The binder covered a mostly helical surface of a dehydrogenase from Oceanospirillaceae, where aromatic and aliphatic side chains lay beside short loops and a run of acidic residues. It was a minibinder of 91 residues and met this surface with its third helix. All structures and effects on binding described here came from computation, not experiment.

Target sequence: MTSFHQFHLNLLKLGYNNLLKQPPFDLSEDSYSSDADELLGLYQETITLYQEHASEAFDLGQALMIRLVRNYPQHTQLLARDLLWLFGGDCIHYLSDEEIEQFQALDEARYVKEGQNEAFDYLELRNAMIGEAPSQQKH

Starting binder: MSSAERYVEMLEEIGEEIIEDFREEVREEGDTSELAAELIEEAAELIEEARKEAAAKIRAAENNYDRAEVANNFYKKAVLIVLVAKFRLRQ

Folding the sequences together gives this model.
Amino acid sequence: MTSFHQFHLNLLKLGYNNLLKQPPFDLSEDSYSSDADELLGLYQETITLYQEHASEAFDLGQALMIRLVRNYPQHTQLLARDLLWLFGGDCIHYLSDEEIEQFQALDEARYVKEGQNEAFDYLELRNAMIGEAPSQQKH
Amino acid sequence: MSSAERYVEMLEEIGEEIIEDFREEVREEGDTSELAAELIEEAAELIEEARKEAAAKIRAAENNYDRAEVANNFYKKAVLIVLVAKFRLRQ
């Protein structure tokens, strides 16, 4: 059973590990430019803050997503759309109208289940309403 | 200024930015119709209602993570309000 928070934490960690397999991040640490170092540091801090339920996770997550989309467009296909929705703010501009409607409907469905105080599997709910999540692809 | 009040002020900034962006987009398209003006005003009213509701939730929240989440949800709701208005304008 996967909670909303755990689902997104897993997406963040998966995205980080996948990014490390791509240029320029697939080099040794002393080969990174200062920009690459800063991005990886921002990503690691975002994971830590989100895992700890720190309020700053939303601001850092927005900054992380925007920096990835603007400065590393070659990797935007590796970026889970769910994370753009999660962190919100200016990130929403990178989602289509259809994606916004789908994620809003998913949020409303989650709110109903949480208001009933019943345990539910967020991954199952998301897949039923939007389709296969990235973490469900061939591991 | 308290943490809750900081988040409440953030809601005002978010709402103003979103509605002003909508006004600017309509202006750039050259649409001076009464319908456009009515839809912008209606969106502004809906955003203000959502802001008041979010402000109440922020003041009731027990921690800053919950306050940040409410502010984020308000932003998402305001974006959707404008999307619906844009859809109606294109009818």

At one end of the starting interface, binder Tyr65 lay against target His53, Ala54 and Phe58, and binder Ala68 against target Ser55 and Phe58. In the middle, binder Asn72 and Lys76 made hydrogen bonds to the backbone of target Leu86 and Trp85, respectively, with the lysine also resting on Trp85 and Ile92. Farther along, binder Tyr75 met target Gly89, Val79 met Ile92, Leu80 met Gln104, and Leu83 met Asp97 and Ile100. Every mutation was made in the binder, on the best design so far.

The first variant had phenylalanine in place of Tyr65 and glutamine in place of Asn72, and its predicted affinity was compromised. Phe65 kept the tyrosine's partners and added target His5, Tyr50 and Ser55. The longer Gln72, however, lost the hydrogen bond to target Leu86 and only grazed that region. A wider set of contacts around the ring was therefore not enough, though either the missing hydroxyl or the longer amide could have been responsible.

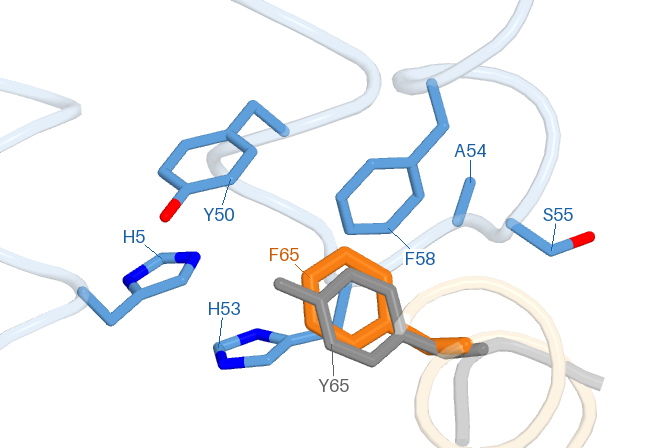
Phenylalanine in place of binder Tyr65 near target His53, Ala54 and Phe58, with the old side chain gray, the new one orange and target residues blue. Only one of the repeated predictions is pictured each time, with dashes for its possible hydrogen bonds; a bond that most other predictions lack is treated as absent in the text.

In the model, histidine in place of Asn64 and leucine in place of Tyr65 left the binder far worse at binding the target. No reliable bound arrangement emerged. Asn64 had only brushed target Ser55, so the larger loss was plausibly the flat ring of Tyr65, whose surface leucine could not reproduce.

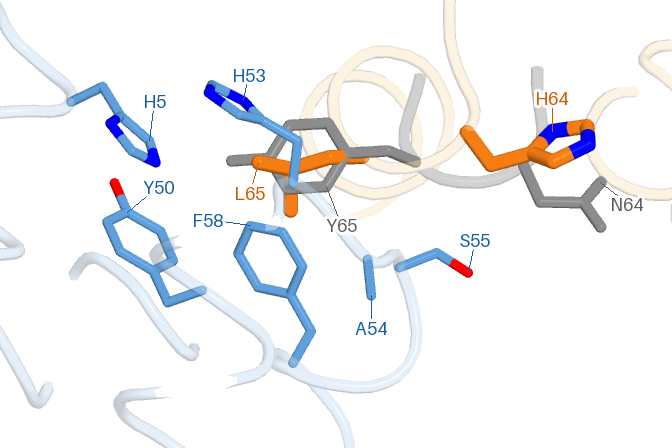
Leucine in place of binder Tyr65 and histidine in place of Asn64, with target His53, Ala54, Ser55 and Phe58.

The computed affinity of a variant with aspartate in place of Asn72 and phenylalanine in place of Leu80 came out far behind the starting design. The binder could not be placed with confidence. Aspartate has the size of asparagine but cannot donate a hydrogen bond, and its charge may have been unwelcome beside the backbone of target Leu86. The effect of the ring at position 80, where leucine had touched target Gln104, could not be separated out.

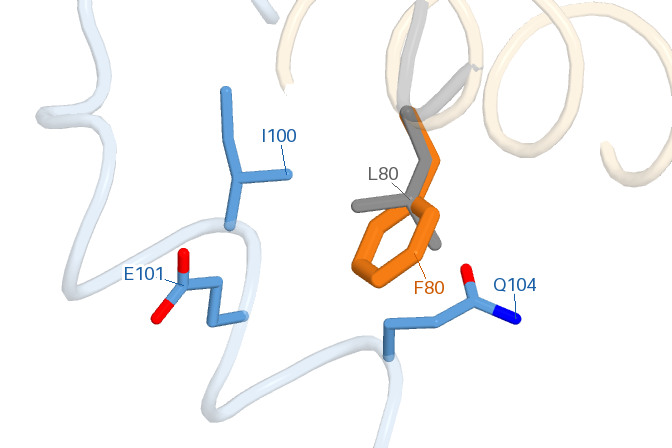
Phenylalanine in place of binder Leu80, laid onto the earlier design's pose beside target Ile100, Glu101 and Gln104.

With methionine in place of Glu69 and leucine in place of Asn72, the binder was predicted to underperform the starting design by a wide margin. Its position on the target was again uncertain. Glu69 had made only glancing contact with target Phe58, whereas Leu72 put a branched hydrocarbon where an amide had met the target backbone, possibly crowding it.

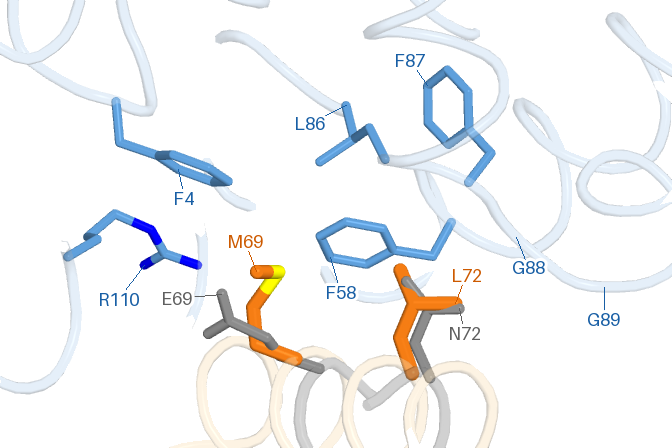
Leucine in place of binder Asn72 and methionine in place of Glu69, with target Phe58 and Leu86 to Gly89.

In silico, valine in place of Tyr65 and glutamate in place of Asn72 brought a steep decline in affinity. No dependable complex was obtained. Valine was probably too short to cover target His53, Ala54 and Phe58 as the tyrosine had, while glutamate added both length and charge near target Leu86. Either could have been the cause.

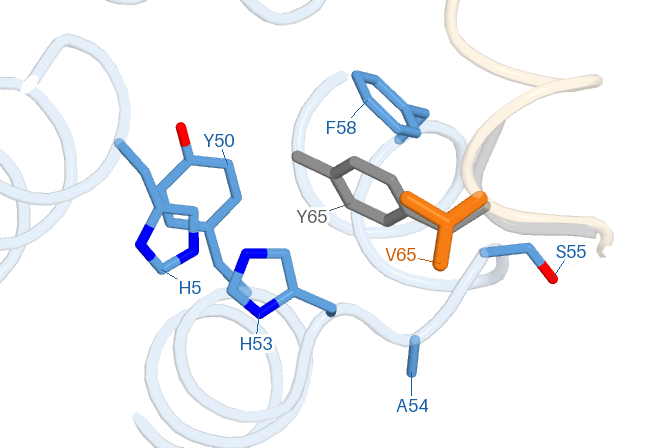
Valine in place of binder Tyr65, laid onto the earlier design's pose beside target His53, Ala54 and Phe58.

The next entry had serine in place of Glu17 and lysine in place of Phe87, and the computed verdict was an improved binder. Position 17, on the first helix, had no lasting contact with the target before or after. Phe87 had none either, but Lys87 formed a salt bridge with target Glu101, which binder Leu83 now touched as well. Pairing a positive charge with this acidic edge was the likelier source of the gain, although the lysine was not tested alone. Both mutations were carried forward.

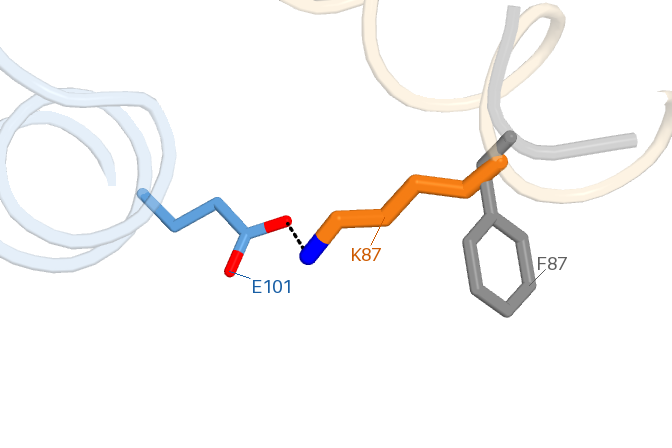
Lysine in place of binder Phe87, with target Glu101.

Predicted affinity was essentially unaltered by arginine in place of Tyr7 and histidine in place of Lys77. Arg7, on the first helix, skimmed target Ser55 just as the tyrosine had, and neither residue at position 77 held a steady contact. The mutations had little interface to disturb and were not kept.

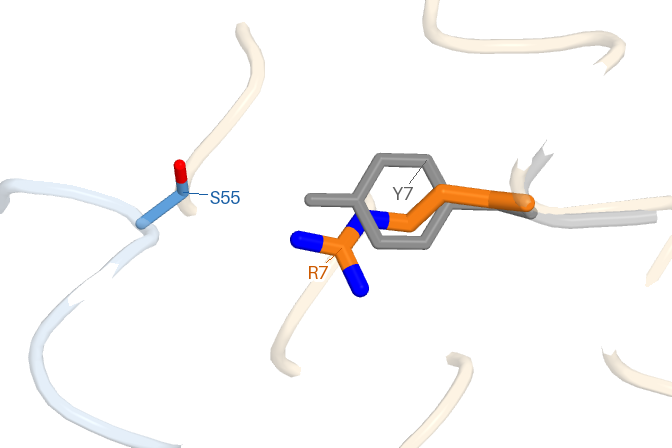
Arginine in place of binder Tyr7, with target Ser55.

Phenylalanine in place of Tyr75 and glutamate in place of Lys76 appeared, in the model, to make the binder much worse at binding. It found no well-defined position. In the best design so far, Tyr75 lay on target Gly89 and Ile92, and Lys76 both rested on target Trp85 and bonded to its backbone. Phenylalanine preserved the ring, but glutamate removed a hydrogen-bond donor and reversed the charge near an acidic surface, making it the stronger suspect.

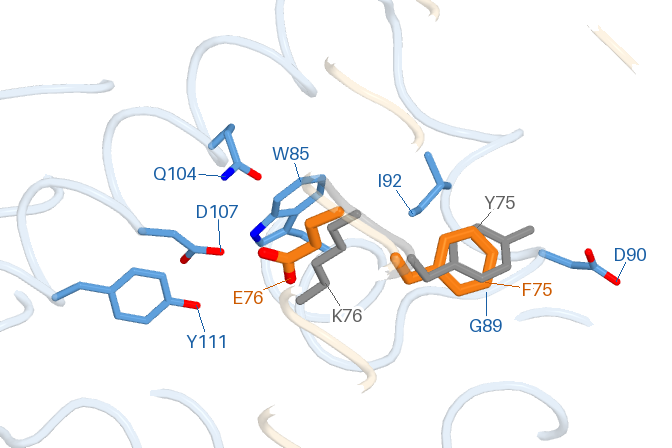
Glutamate in place of binder Lys76 and phenylalanine in place of Tyr75, laid onto the earlier design's pose beside target Trp85, Gly89, Ile92 and Asp107.

Set against the best design so far, a variant with glutamate in place of Asn64 and glutamate in place of Asn73 came out even in predicted affinity. Position 64 stayed at the fringe of target Ser55. Asn73 had by now acquired a hydrogen bond to target Tyr111, and Glu73 kept such a bond while also leaning on that residue. Negative charge seemed tolerable at these positions, but neither mutation was adopted.

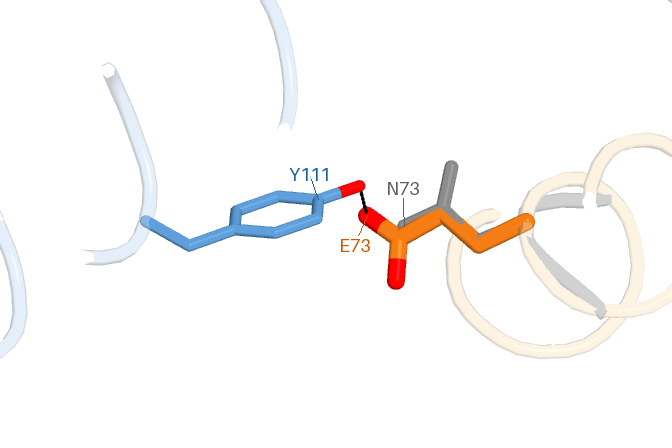
Glutamate in place of binder Asn73, with target Tyr111.

With glutamine in place of Asn64 and phenylalanine in place of Leu83, the modelled binder fell far short of the best design so far. Gln64 remained marginal. Leu83 had fitted against target Asp97, Ile100 and Glu101, but Phe83 retained only Asp97, and binder Tyr75 lost target Ile92. A new hydrogen bond from binder Tyr7 to target Ser55 and a contact between binder Asn72 and target Phe58 did not compensate. The rigid ring probably suited this spot less well than leucine and shifted the helix.

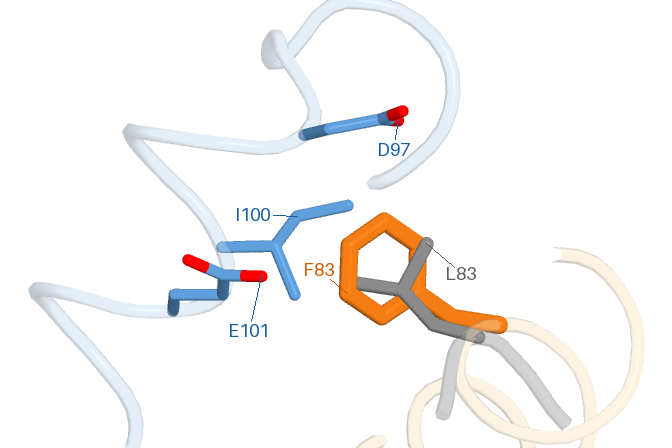
Phenylalanine in place of binder Leu83, with target Asp97, Ile100 and Glu101.

Computed affinity declined sharply with glutamine in place of Lys76 and leucine in place of Lys87. The bound arrangement could not be resolved. Leucine could not sustain the salt bridge to target Glu101, and glutamine, although able to donate a hydrogen bond, lacked the reach and charge of the lysine at target Trp85. Losing both positive charges may have mattered against this acidic surface.

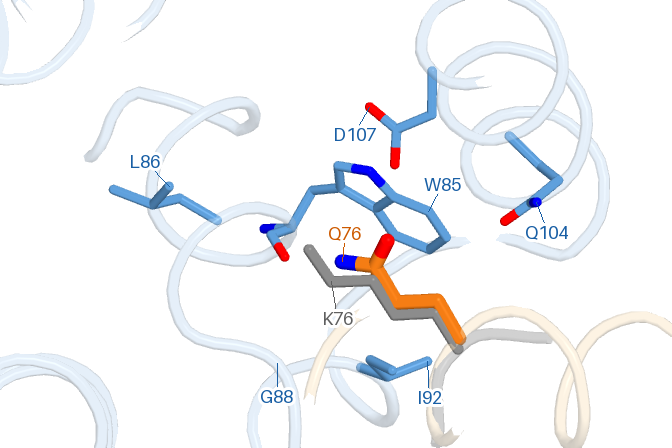
Glutamine in place of binder Lys76, laid onto the earlier design's pose beside target Trp85, Leu86, Ile92 and Asp107.

For methionine in place of Asn72 and leucine in place of Lys76, the predicted verdict was a severely impaired binder. No trustworthy placement was found. Neither new side chain could donate a hydrogen bond to the backbone of target Trp85 or Leu86, which suggested that hydrophobic bulk was a poor substitute for polar groups in the middle of the interface.

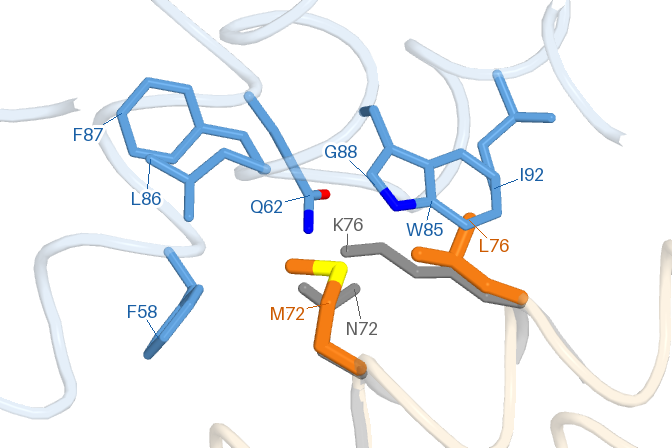
Leucine in place of binder Lys76 and methionine in place of Asn72, laid onto the earlier design's pose beside target Phe58, Trp85, Leu86 and Ile92.

Predicted affinity was improved by histidine in place of Tyr75 and tyrosine in place of Leu80. The smaller His75 stayed on target Gly89 but gave up Ile92. Tyr80 kept the leucine's contact with target Gln104 and extended to Glu101, while binder Lys77 gained a salt bridge with target Glu108. A broad ring with a polar tip may have suited these polar neighbors, though the credit could not be divided between the mutations. The result also hinted that the earlier Phe80 variant had suffered from its Asp72, or from lacking the hydroxyl. Both mutations were carried forward.

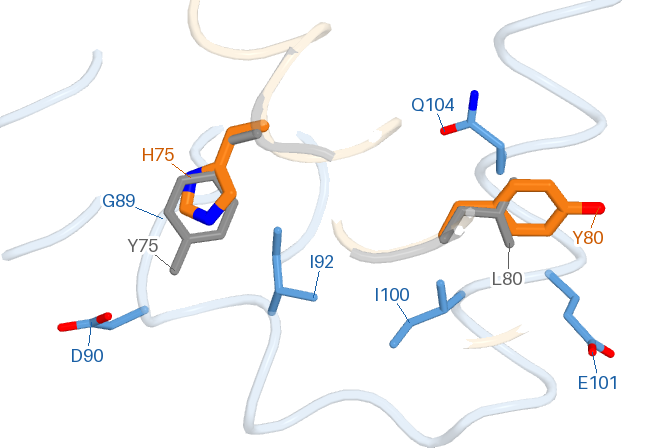
Histidine in place of binder Tyr75 and tyrosine in place of Leu80, with target Gly89, Ile92, Glu101 and Gln104.

In the model, leucine in place of Glu69 and glycine in place of Asn72 left the binder no better or worse at binding. Leu69 lay on target Phe58, as Glu69 did in the best design so far, and Gly72 gave up the hydrogen bond to target Leu86. Binder His75 gained target Ile92, while binder Tyr65 lost target Ala54 and the salt bridge from binder Lys77 disappeared. The Asn72 hydrogen bond was thus dispensable in this setting, so bulk or charge at position 72, or the accompanying mutations, better explained the earlier losses. Neither mutation was kept.

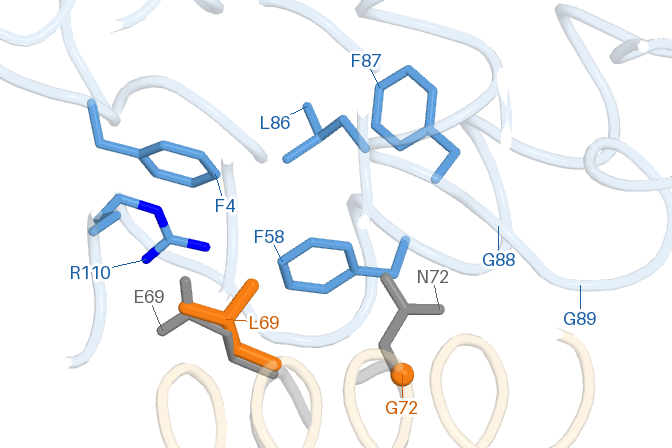
Glycine in place of binder Asn72 and leucine in place of Glu69, with target Phe58 and Leu86 to Gly89.

A variant with tryptophan in place of Asn73 and asparagine in place of Leu83 came out behind the best design so far in computed affinity. Trp73 still touched target Tyr111 but made no hydrogen bond. Asn83 bonded to target Asp97 at the expense of the leucine's snug contacts, including Ile100. Binder Lys76 lost a backbone bond to target Leu86 while gaining Ile92 and a salt bridge with Asp107, and binder Tyr80 reached target Ile100. As with phenylalanine at position 83, the loss of leucine's fit seemed to outweigh new polar contacts, though Trp73 may have contributed.

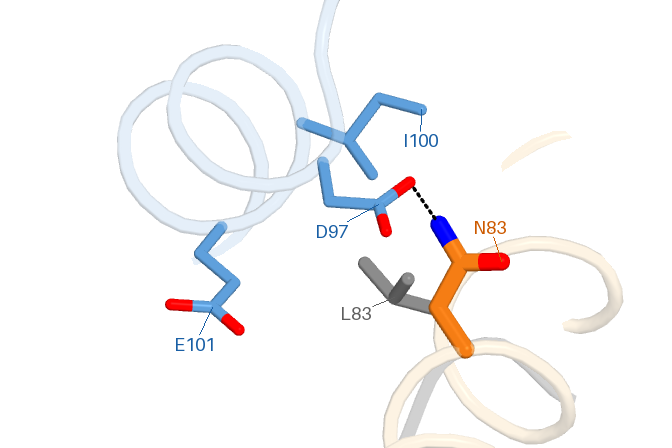
Asparagine in place of binder Leu83, with target Asp97, Ile100 and Glu101.

With isoleucine in place of Tyr65 and methionine in place of Ala68, the binder was predicted to bind far more weakly than the best design so far. Ile65 touched target His53 and Ser55 but lost Ala54 and Phe58. Met68 kept target Phe58 and lost Ser55, and the salt bridge between binder Lys77 and target Glu108 broke. Removing the ring while enlarging the neighboring alanine plausibly unseated this end of the helix.

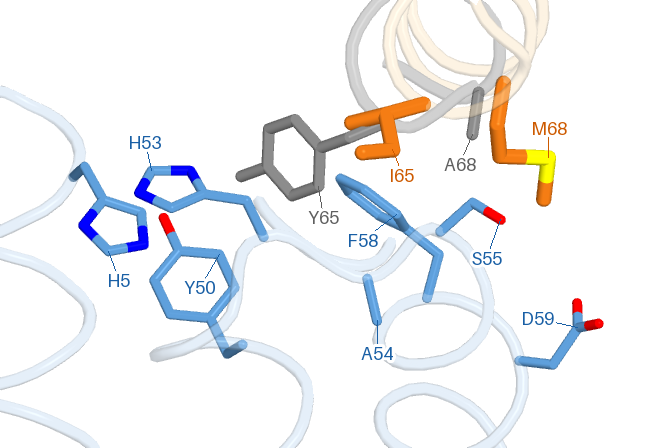
Isoleucine in place of binder Tyr65 and methionine in place of Ala68, with target His53, Ala54, Ser55 and Phe58.

The best design overall had serine in place of Glu17, histidine in place of Tyr75, tyrosine in place of Leu80 and lysine in place of Phe87. Its predicted binding was far better than that of the starting design, and its interface was modelled with confidence.

Final binder: MSSAERYVEMLEEIGESIIEDFREEVREEGDTSELAAELIEEAAELIEEARKEAAAKIRAAENNYDRAEVANNFHKKAVYIVLVAKKRLRQ

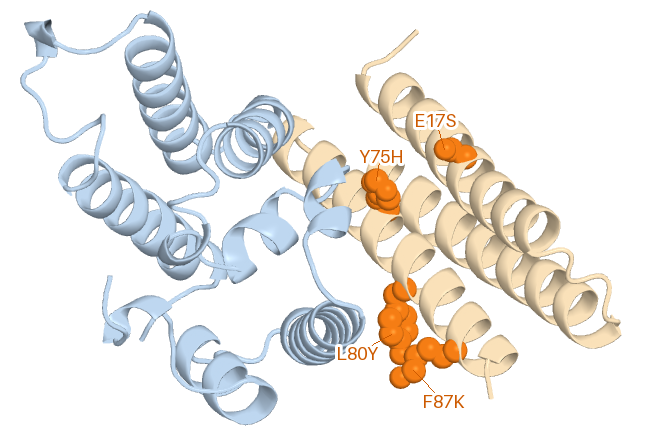
The whole final complex, with the target pale blue, the binder pale orange and the side chains that differ from the start as orange spheres.

Although mutations always came in pairs, the predictions favored a consistent pattern along the third helix. At the target patch formed by His53, Ala54, Ser55 and Phe58, they favored tyrosine at binder position 65 with a small alanine at 68. Near the backbone of target Trp85 and Leu86, they favored asparagine at 72, with glycine tolerated, and a long, positive hydrogen-bond donor, lysine, at 76. Binder His75 and Val79 covered target Gly89 and Ile92, and a polar residue at 73 suited target Tyr111. Along the acidic stretch, the preferred binder residues were tyrosine at 80 against target Glu101 and Gln104, leucine at 83 against Ile100, and lysine at 87 opposite Glu101, with Lys77 adding a less consistent pairing to Glu108. The changes to avoid, by these predictions, were replacing Tyr65, especially with an aliphatic residue, enlarging Ala68, adding bulk or negative charge at 72, removing the charge of Lys76, and exchanging Leu83 for an aromatic or small polar side chain.